# Fitting a two-helix minibinder to a YCII-related protein

The site on this YCII-related domain-containing protein from Alphaproteobacteria posed a problem of mixed chemistry. Its largely helical surface scattered a few nonpolar groups among histidines, acids and bases, so a binder had to cover greasy patches without stranding the charges beside them.

Target sequence: MLFSVLIYASEDFIDALSPEEHSALLKKHGAFHEHTKANRNFAAATKLMSTGTSVTVSKDSEDFVVTDGPFAETKEQFMGFYLLDCATLEEAIEAVKILPLDHGRIEIRPVEFFEGADFKNAERMVINAS

Starting binder, 88 residues: NEIEEELIELLEMIEDQYDTFQFQFYLIMEQLKKFRKYGERNGGDDDEEDEEFEEELEELMEEAEEKYEELIELMEEYMELKEELQNQ

Folding the sequences together gives this model.
């Protein structure tokens, strides 16, 4: 069964991390990736850029409205997600314990529908310099 | 046949190890972004903090080197076993 691993944290708190703290956070993500690959649970990973790069599209009557930023101001922001192919929710929970939970929260939610396609404009692995 | 099955398993292990190496490279790039932002904010004026950044970056790079060495070892094992199959 496919599970979404939704990662929430404060952007300000993450930005304020020391180099050592940030490296420790990255090492936990590395350990998570290794563990889930080894168990054949890893399906996808996505890291989002800051909310300052986002726009929100909505509809007011019949008009589309585009505003800067996320749809709502929140204490913790959506940072990205993993997709895991696990036999049970318990397996997904155990894997998620590897991730850095000191700086945010993780919501695990089963995926109802999934479809992937080849990227037209992006590479399969995208590393943004900004 | 057993050799063919082992070759398939080795290919899967090689693909997984390559993905692990690529993910480590992504982590290195994330630390570099952190270093760049940190230097811009502080004006690059603290040599002790620069040494700390370099040490943390070096640790991530050592992990990448280890993963690369493991990948090469798997590829060598695959090539050796494939040669053995061809000589049967």
């Amino acid at each position: 069964m496919l599970f979404s691993v939704l990662i929430y944290a404060s952007e300000d708190f993450i930005d304020a991390l020391s180099p050592e703290e940030h490296s420790a956070l990255l090492k936990k993500h590395g350990a998570f990736h290794e563990h889930t690959k080894a168990n054949r649970n890893f399906a996808a990973a996505t890291k989002l850029m800051s909310t300052g790069t986002s726009v929100t599209v909505s509809k007011d009557s019949e008009d589309f409205v585009v505003t800067d930023g996320p749809f709502a101001e929140t204490k913790e922001q959506f940072m990205g997600f993993y997709l895991l192919d696990c036999a049970t929710l318990e397996e997904a929970i155990e894997a998620v314990k590897i991730l850095p939970l000191d700086h945010g929260r993780i919501e695990i939610r089963p995926v109802e529908f999934f479809e992937g396609a080849d990227f037209k404009n992006a590479e399969r692995m995208v590393i943004n310099a900004s | 046949n057993e050799i063919e099955e082992e070759l398939i398993e080795l290919l899967e292990m090689i693909e997984d190890q390559y993905d692990t190496f690529q993910f480590q490279f992504y982590l290195i790039m994330e630390q570099l972004k952190k270093f760049r932002k940190y230097g811009e904010r502080n004006g690059g004026d603290d040599d002790e903090e620069d040494e700390e950044f370099e040490e943390e970056l070096e640790e991530l790079m050592e992990e990448a080197e280890e993963k690369y060495e493991e990948l090469i070892e798997l590829m060598e094992e695959y090539m050796e076993l494939k040669e053995e199959l061809q000589n049967q």

The structures and all effects on binding were computed predictions, not measurements. Each variant was built from, and compared with, the best design so far. Changed residues always belong to the binder.

## Across both helices

With arginine in place of Gln31 and lysine in place of Glu56, the binder was predicted to be a comparable hit to the starting design. On helix 1, Arg31 traded hydrogen bonds with target Pro19 and His22 for one with Ser23, but approached the like-charged Lys27. On helix 2, Lys56 turned a repulsion with target Glu20 into a salt bridge. Gains and losses may have cancelled, and neither change was kept.

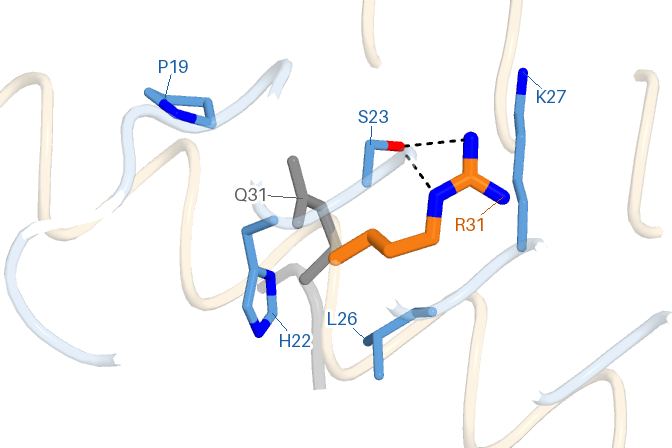
Arginine in place of Gln31 near target His22, Ser23 and Lys27, with the old side chain gray, the new one orange and target residues blue. Only one of the repeated predictions is pictured each time, with dashes for its possible hydrogen bonds; some don't hold up in repeat predictions, and the text doesn't count them.

## The middle of helix 1

Carrying leucine in place of Phe23 and arginine in place of Glu30, the modelled complex appeared far less stable. No reliable pose emerged. Phe23 had covered target His29, Gly30 and His33, while Glu30 had paired with target Lys47, which an arginine would probably repel.

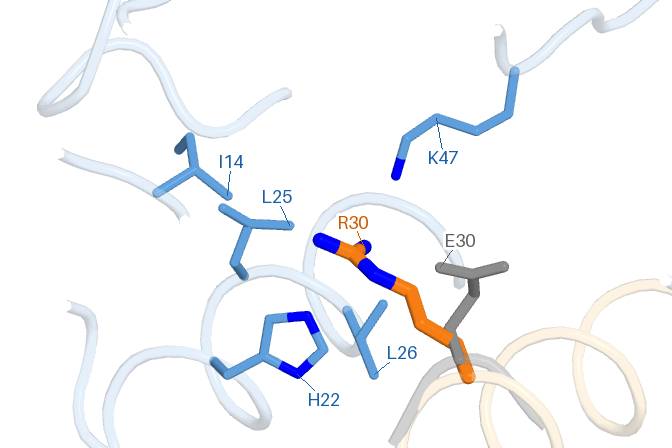
Arginine in place of Glu30, overlaid on the earlier pose, near target Leu26 and Lys47.

With lysine in place of Leu27 and phenylalanine in place of Met29, the binder was expected to bind far less avidly. Its placement was uncertain. Leu27 had rested on target Leu26 and Met29 on target Ile127, so a charge in the first nonpolar contact was one plausible cost.

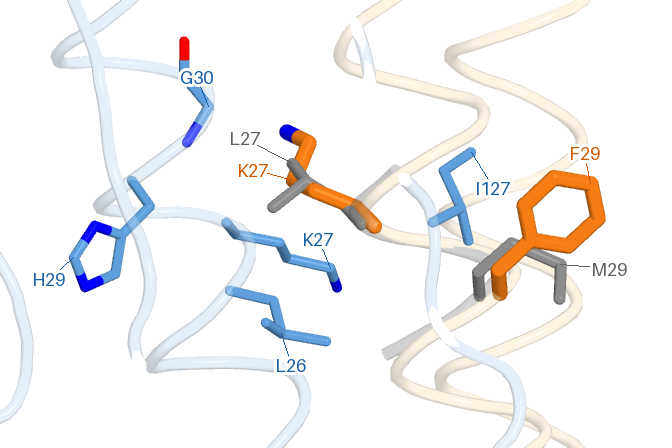
Lysine in place of Leu27 and phenylalanine in place of Met29, overlaid on the earlier pose, near target Leu26 and Ile127.

With histidine in place of Glu30 and proline in place of Glu52, the predicted grip loosened sharply. Again no dependable pose formed. The acid facing target Lys47 was gone, and proline may have disrupted helix 2, outweighing any relief of the repulsion between Glu52 and target Glu20.

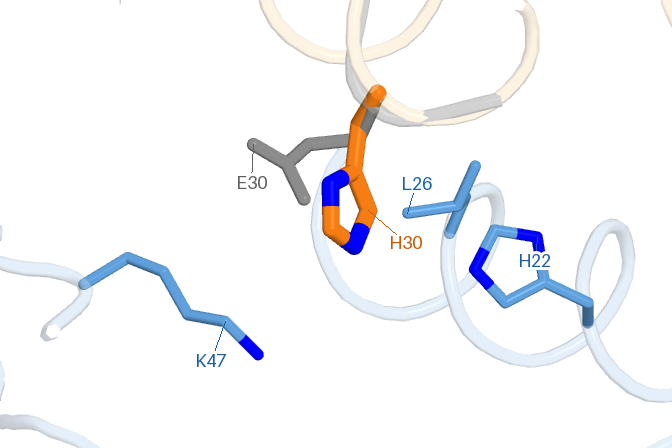
Histidine in place of Glu30 near target His22, Leu26 and Lys47.

Serine in place of Glu30, with leucine in place of Lys33, weakened predicted binding. Ser30 still touched target Leu26 but lost the salt bridge to Lys47. Leu33 only grazed target Ile127, whereas lysine had hydrogen-bonded to the backbone of Asn128. Either loss could have mattered.

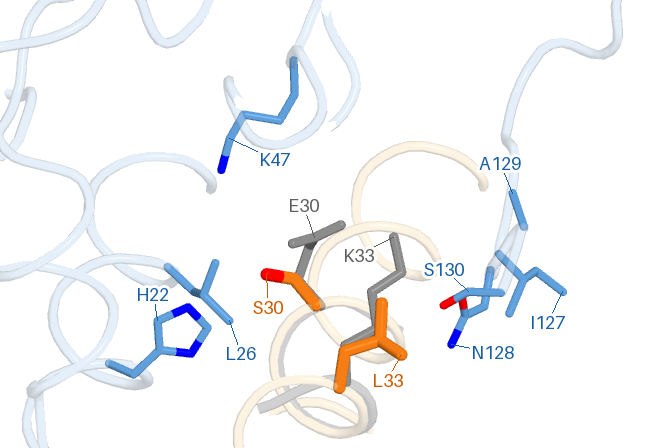
Serine in place of Glu30 and leucine in place of Lys33 near target Lys47, Ile127 and Asn128.

With glutamate in place of Met29, arginine in place of Gln31 and methionine in place of Lys33, the binder was a far weaker predicted hit. It found no convincing pose. Since Arg31 had been tolerated earlier, suspicion fell on the charge introduced beside target Ile127 and the lost hydrogen bond to Asn128.

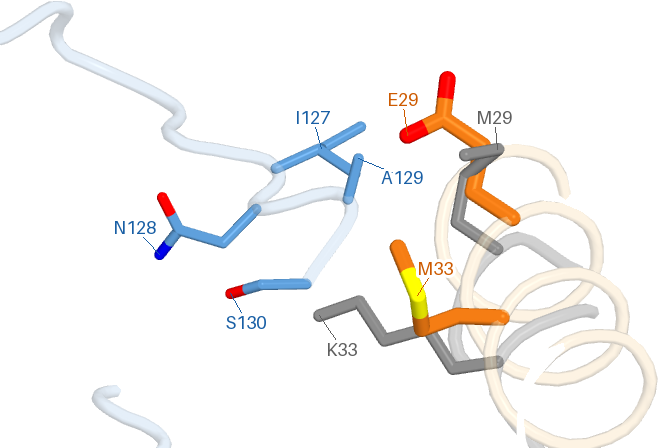
Glutamate in place of Met29 and methionine in place of Lys33, overlaid on the earlier pose, near target Ile127 and Asn128.

## Helix 1 toward the target loop

Carrying serine in place of Leu27, arginine in place of Glu30 and arginine in place of Lys34, the computed complex appeared far less stable. Without a trustworthy pose, only the old contacts offered clues: nonpolar cover for target Leu26, the bridge to Lys47, and Lys34's hydrogen bonds to the backbone of target Ile14, Asp15 and Leu17 were all at risk.

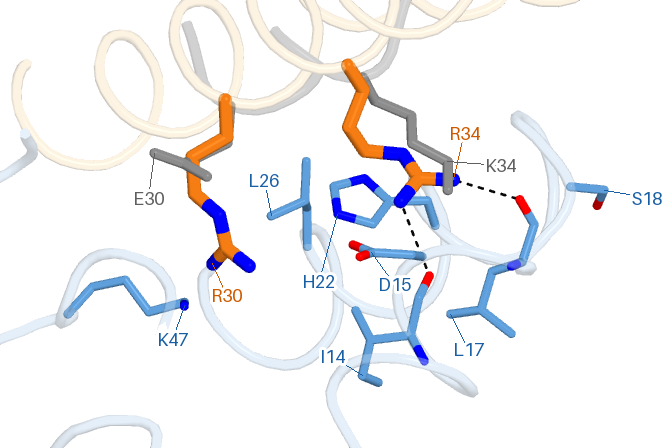
Arginine in place of both Glu30 and Lys34 near target Asp15, Leu17 and Lys47.

With valine in place of Ile14 and histidine in place of Lys34, the binder was predicted to bind more avidly. His34 lay against target Asp15, Leu17 and His22 and kept a hydrogen bond to the Leu17 backbone. A ring that both packs and bonds seemed the likelier contributor, since binder position 14 made no steady contact. Both changes were carried forward.

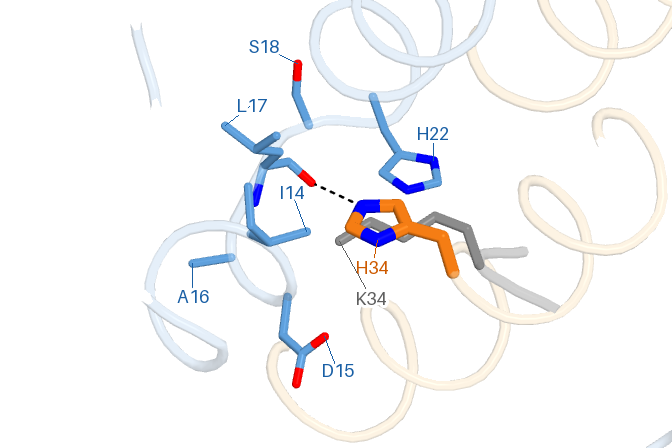
Histidine in place of Lys34 near target Asp15, Leu17 and His22.

## The charged flanks and central contacts

With leucine in place of Asp19 and asparagine in place of Glu56, the modelled grip loosened. Leu19 leaned on target Arg124 but forfeited salt bridges to it and to Lys37. Asn56 exchanged a hydrogen bond with target Ser23 for one with Lys27. Removing an acid from between two bases looked the more costly step.

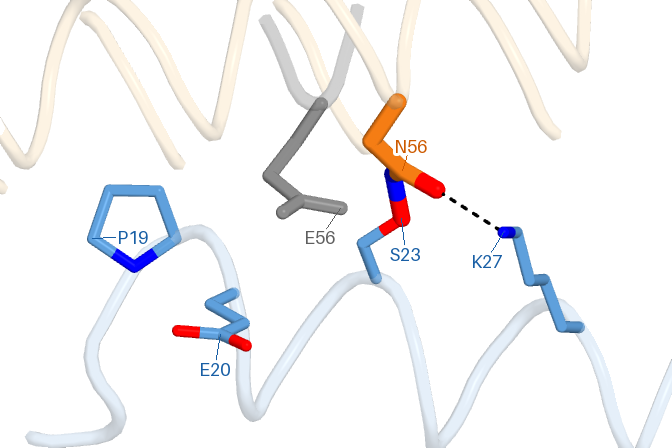
Asparagine in place of Glu56 near target Glu20, Ser23 and Lys27.

Leucine in place of Phe23, arginine in place of Lys33 and aspartate in place of Glu59 together weakened computed binding. Leu23 reached only target His33, losing His29 and Gly30, and Arg33 lost the hydrogen bond to target Asn128. Asp59 preserved the bridge to target Lys27, making it the least likely culprit.

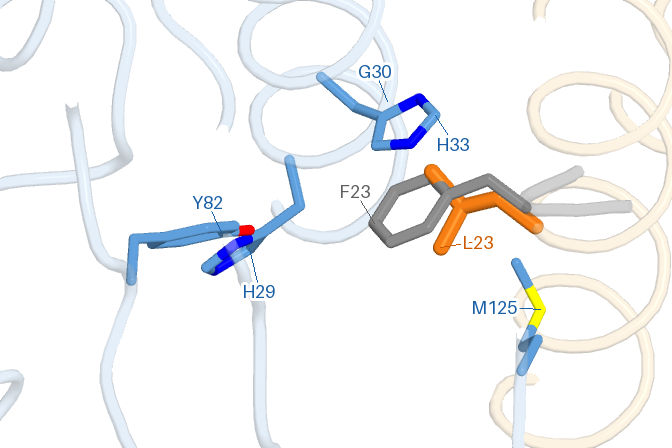
Leucine in place of Phe23 near target His29, Gly30 and His33.

With tyrosine in place of Gln31, lysine in place of His34, glutamate in place of Arg36 and isoleucine in place of Met75, the binder was a weaker predicted hit. Tyr31 packed without glutamine's hydrogen bonds, and Lys34 gave up the ring's packing against target Asp15 and Leu17, consistent with a preference for histidine. Positions 36 and 75 had little or no contact.

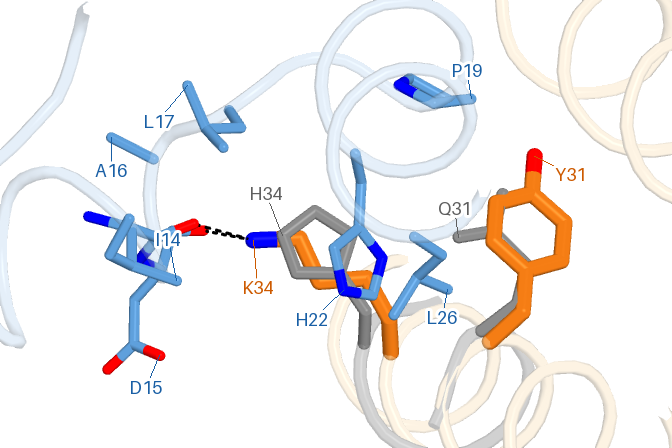
Tyrosine in place of Gln31 and lysine in place of His34 near target Asp15, Leu17, Pro19 and Leu26.

Carrying tyrosine in place of Leu27, arginine in place of Lys33 and arginine in place of Leu60, the predicted complex appeared far less stable. Tyr27 spread beyond target Leu26 onto His29 and Gly30, possibly crowding binder Phe23, while binder Glu30 lost its salt bridge. Arg33 no longer bonded to target Asn128, and Arg60 abandoned target Lys27, perhaps repelled.

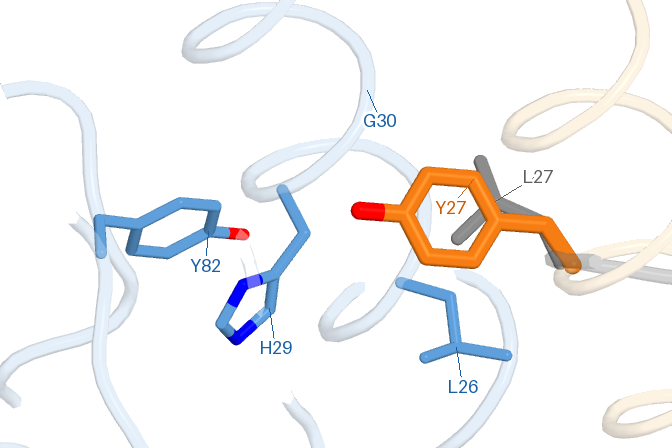
Tyrosine in place of Leu27 near target Leu26, His29 and Gly30.

## Both helices along the target helix

With leucine in place of Gln31, tyrosine in place of Phe53 and phenylalanine in place of Leu60, the binder was expected to bind more avidly. Leu31 shed its hydrogen bonds but still touched target Leu26, and Tyr53 stayed on target Pro19. Phe60 extended from target Lys27 across Ser23 and Leu26, so broader nonpolar cover may have helped. All three were kept.

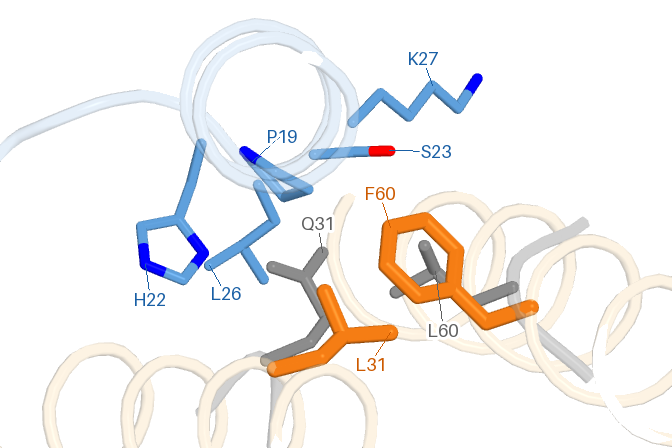
Leucine in place of Gln31 and phenylalanine in place of Leu60 near target Ser23, Leu26 and Lys27.

With tyrosine in place of Phe23, isoleucine in place of Leu27 and lysine in place of Arg41, the computed grip loosened greatly. Tyr23 gained a hydrogen bond to target Tyr82 but left Gly30. Ile27 still met target Leu26, and position 41 remained marginal. Such modest shifts did not explain so large a drop.

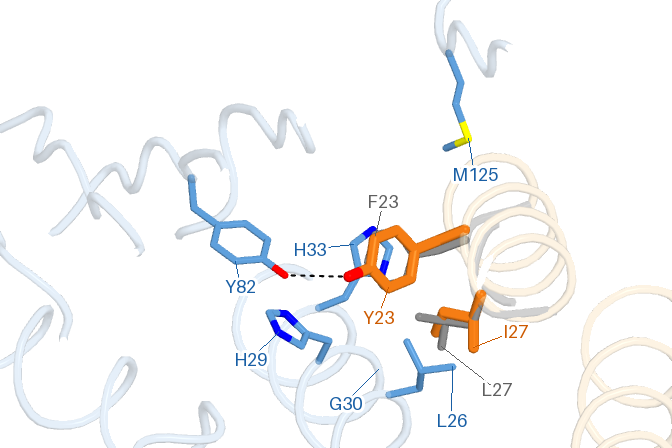
Tyrosine in place of Phe23 and isoleucine in place of Leu27 near target Leu26, Gly30 and Tyr82.

Asparagine in place of Glu15, leucine in place of Gly39, valine in place of Asp50 and phenylalanine in place of Glu56 together improved predicted binding. Phe56 covered target Pro19, Glu20 and Ser23, sacrificing a hydrogen bond to Ser23 and a bridge to Lys27. The others made little or no contact, though replacing glycine might have steadied helix 1. All four were carried forward.

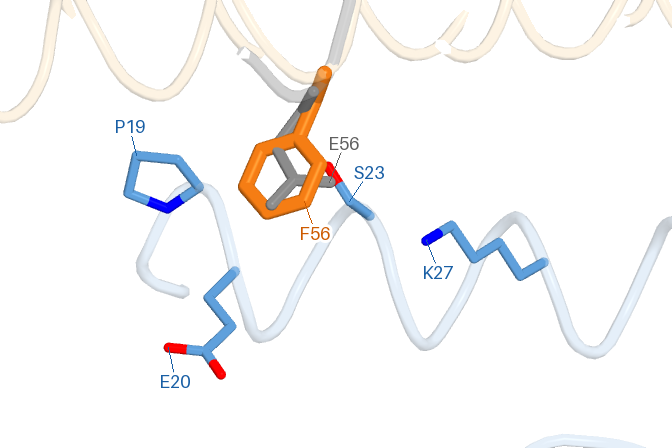
Phenylalanine in place of Glu56 near target Pro19, Glu20 and Ser23.

With valine in place of Phe23, asparagine in place of His34 and aspartate in place of Phe56, the binder was a far weaker predicted hit. No credible pose remained. Three rings that had packed around target His33, His22 and Pro19 had become small side chains, and Asp56 probably faced repulsion from target Glu20.

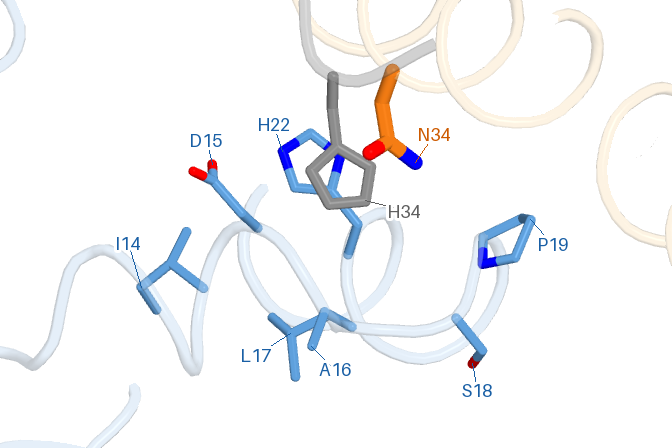
Asparagine in place of His34 near target Asp15, Leu17 and His22.

Carrying alanine in place of Leu11, glutamate in place of Asp19, phenylalanine in place of Leu31 and glutamate in place of Phe56, the modelled complex appeared about as stable as the best design so far. Position 11 made no steady contact, and Glu19 bridged target Lys37 but not Arg124. Phe31 packed on target Pro19, Ser23 and Leu26, while Glu56 retained its predecessor's packing and regained polar bonds despite nearby target Glu20. Phe56 thus seemed replaceable in this setting, but none of these changes was kept.

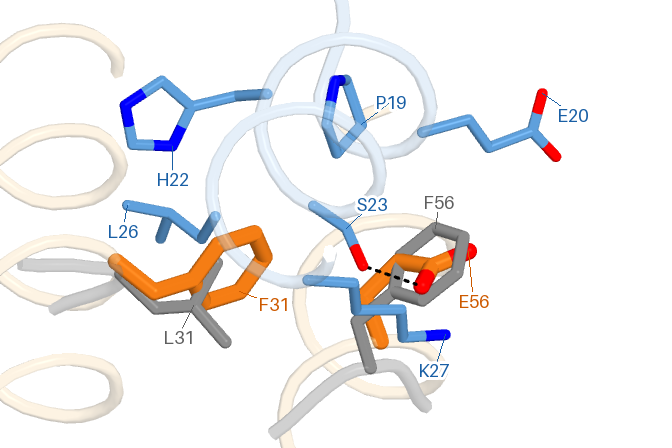
Phenylalanine in place of Leu31 and glutamate in place of Phe56 near target Pro19, Glu20, Ser23 and Lys27.

## The whole interface

The best design combined Val14, Asn15, Leu31, His34, Leu39, Val50, Tyr53, Phe56 and Phe60. It had a confidently modelled interface and was predicted to bind far better than the start.

Final binder: NEIEEELIELLEMVNDQYDTFQFQFYLIMELLKHFRKYLERNGGDDDEEVEEYEEFLEEFMEEAEEKYEELIELMEEYMELKEELQNQ

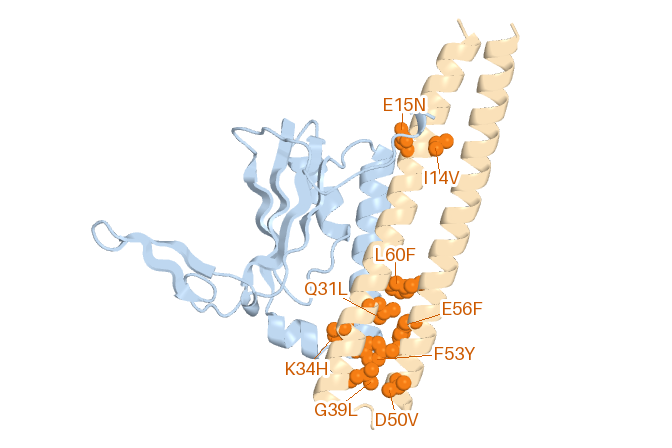
The final complex, with the target pale blue, the binder pale orange and side chains differing from the start as orange spheres.

Because changes always came in groups, individual preferences remained inferences. On helix 1, the predictions favored Phe23 against target His29, Gly30 and His33, Leu27 against target Leu26, and Glu30 opposite target Lys47; every variant altering one of these fared worse. They also favored His34 beside target Asp15, Leu17 and His22, and acids at binder positions 16 and 19 facing target Lys37, Arg40 and Arg124.

On helix 2, they favored aromatic cover from positions 53, 56 and 60 along target Pro19 to Lys27, with Glu59 paired to that lysine. Positions 31 and 56 allowed some latitude. The changes to avoid, by these predictions, were shrinking the central rings, putting charges into the nonpolar contacts, and placing bases opposite target Lys27 or Lys47.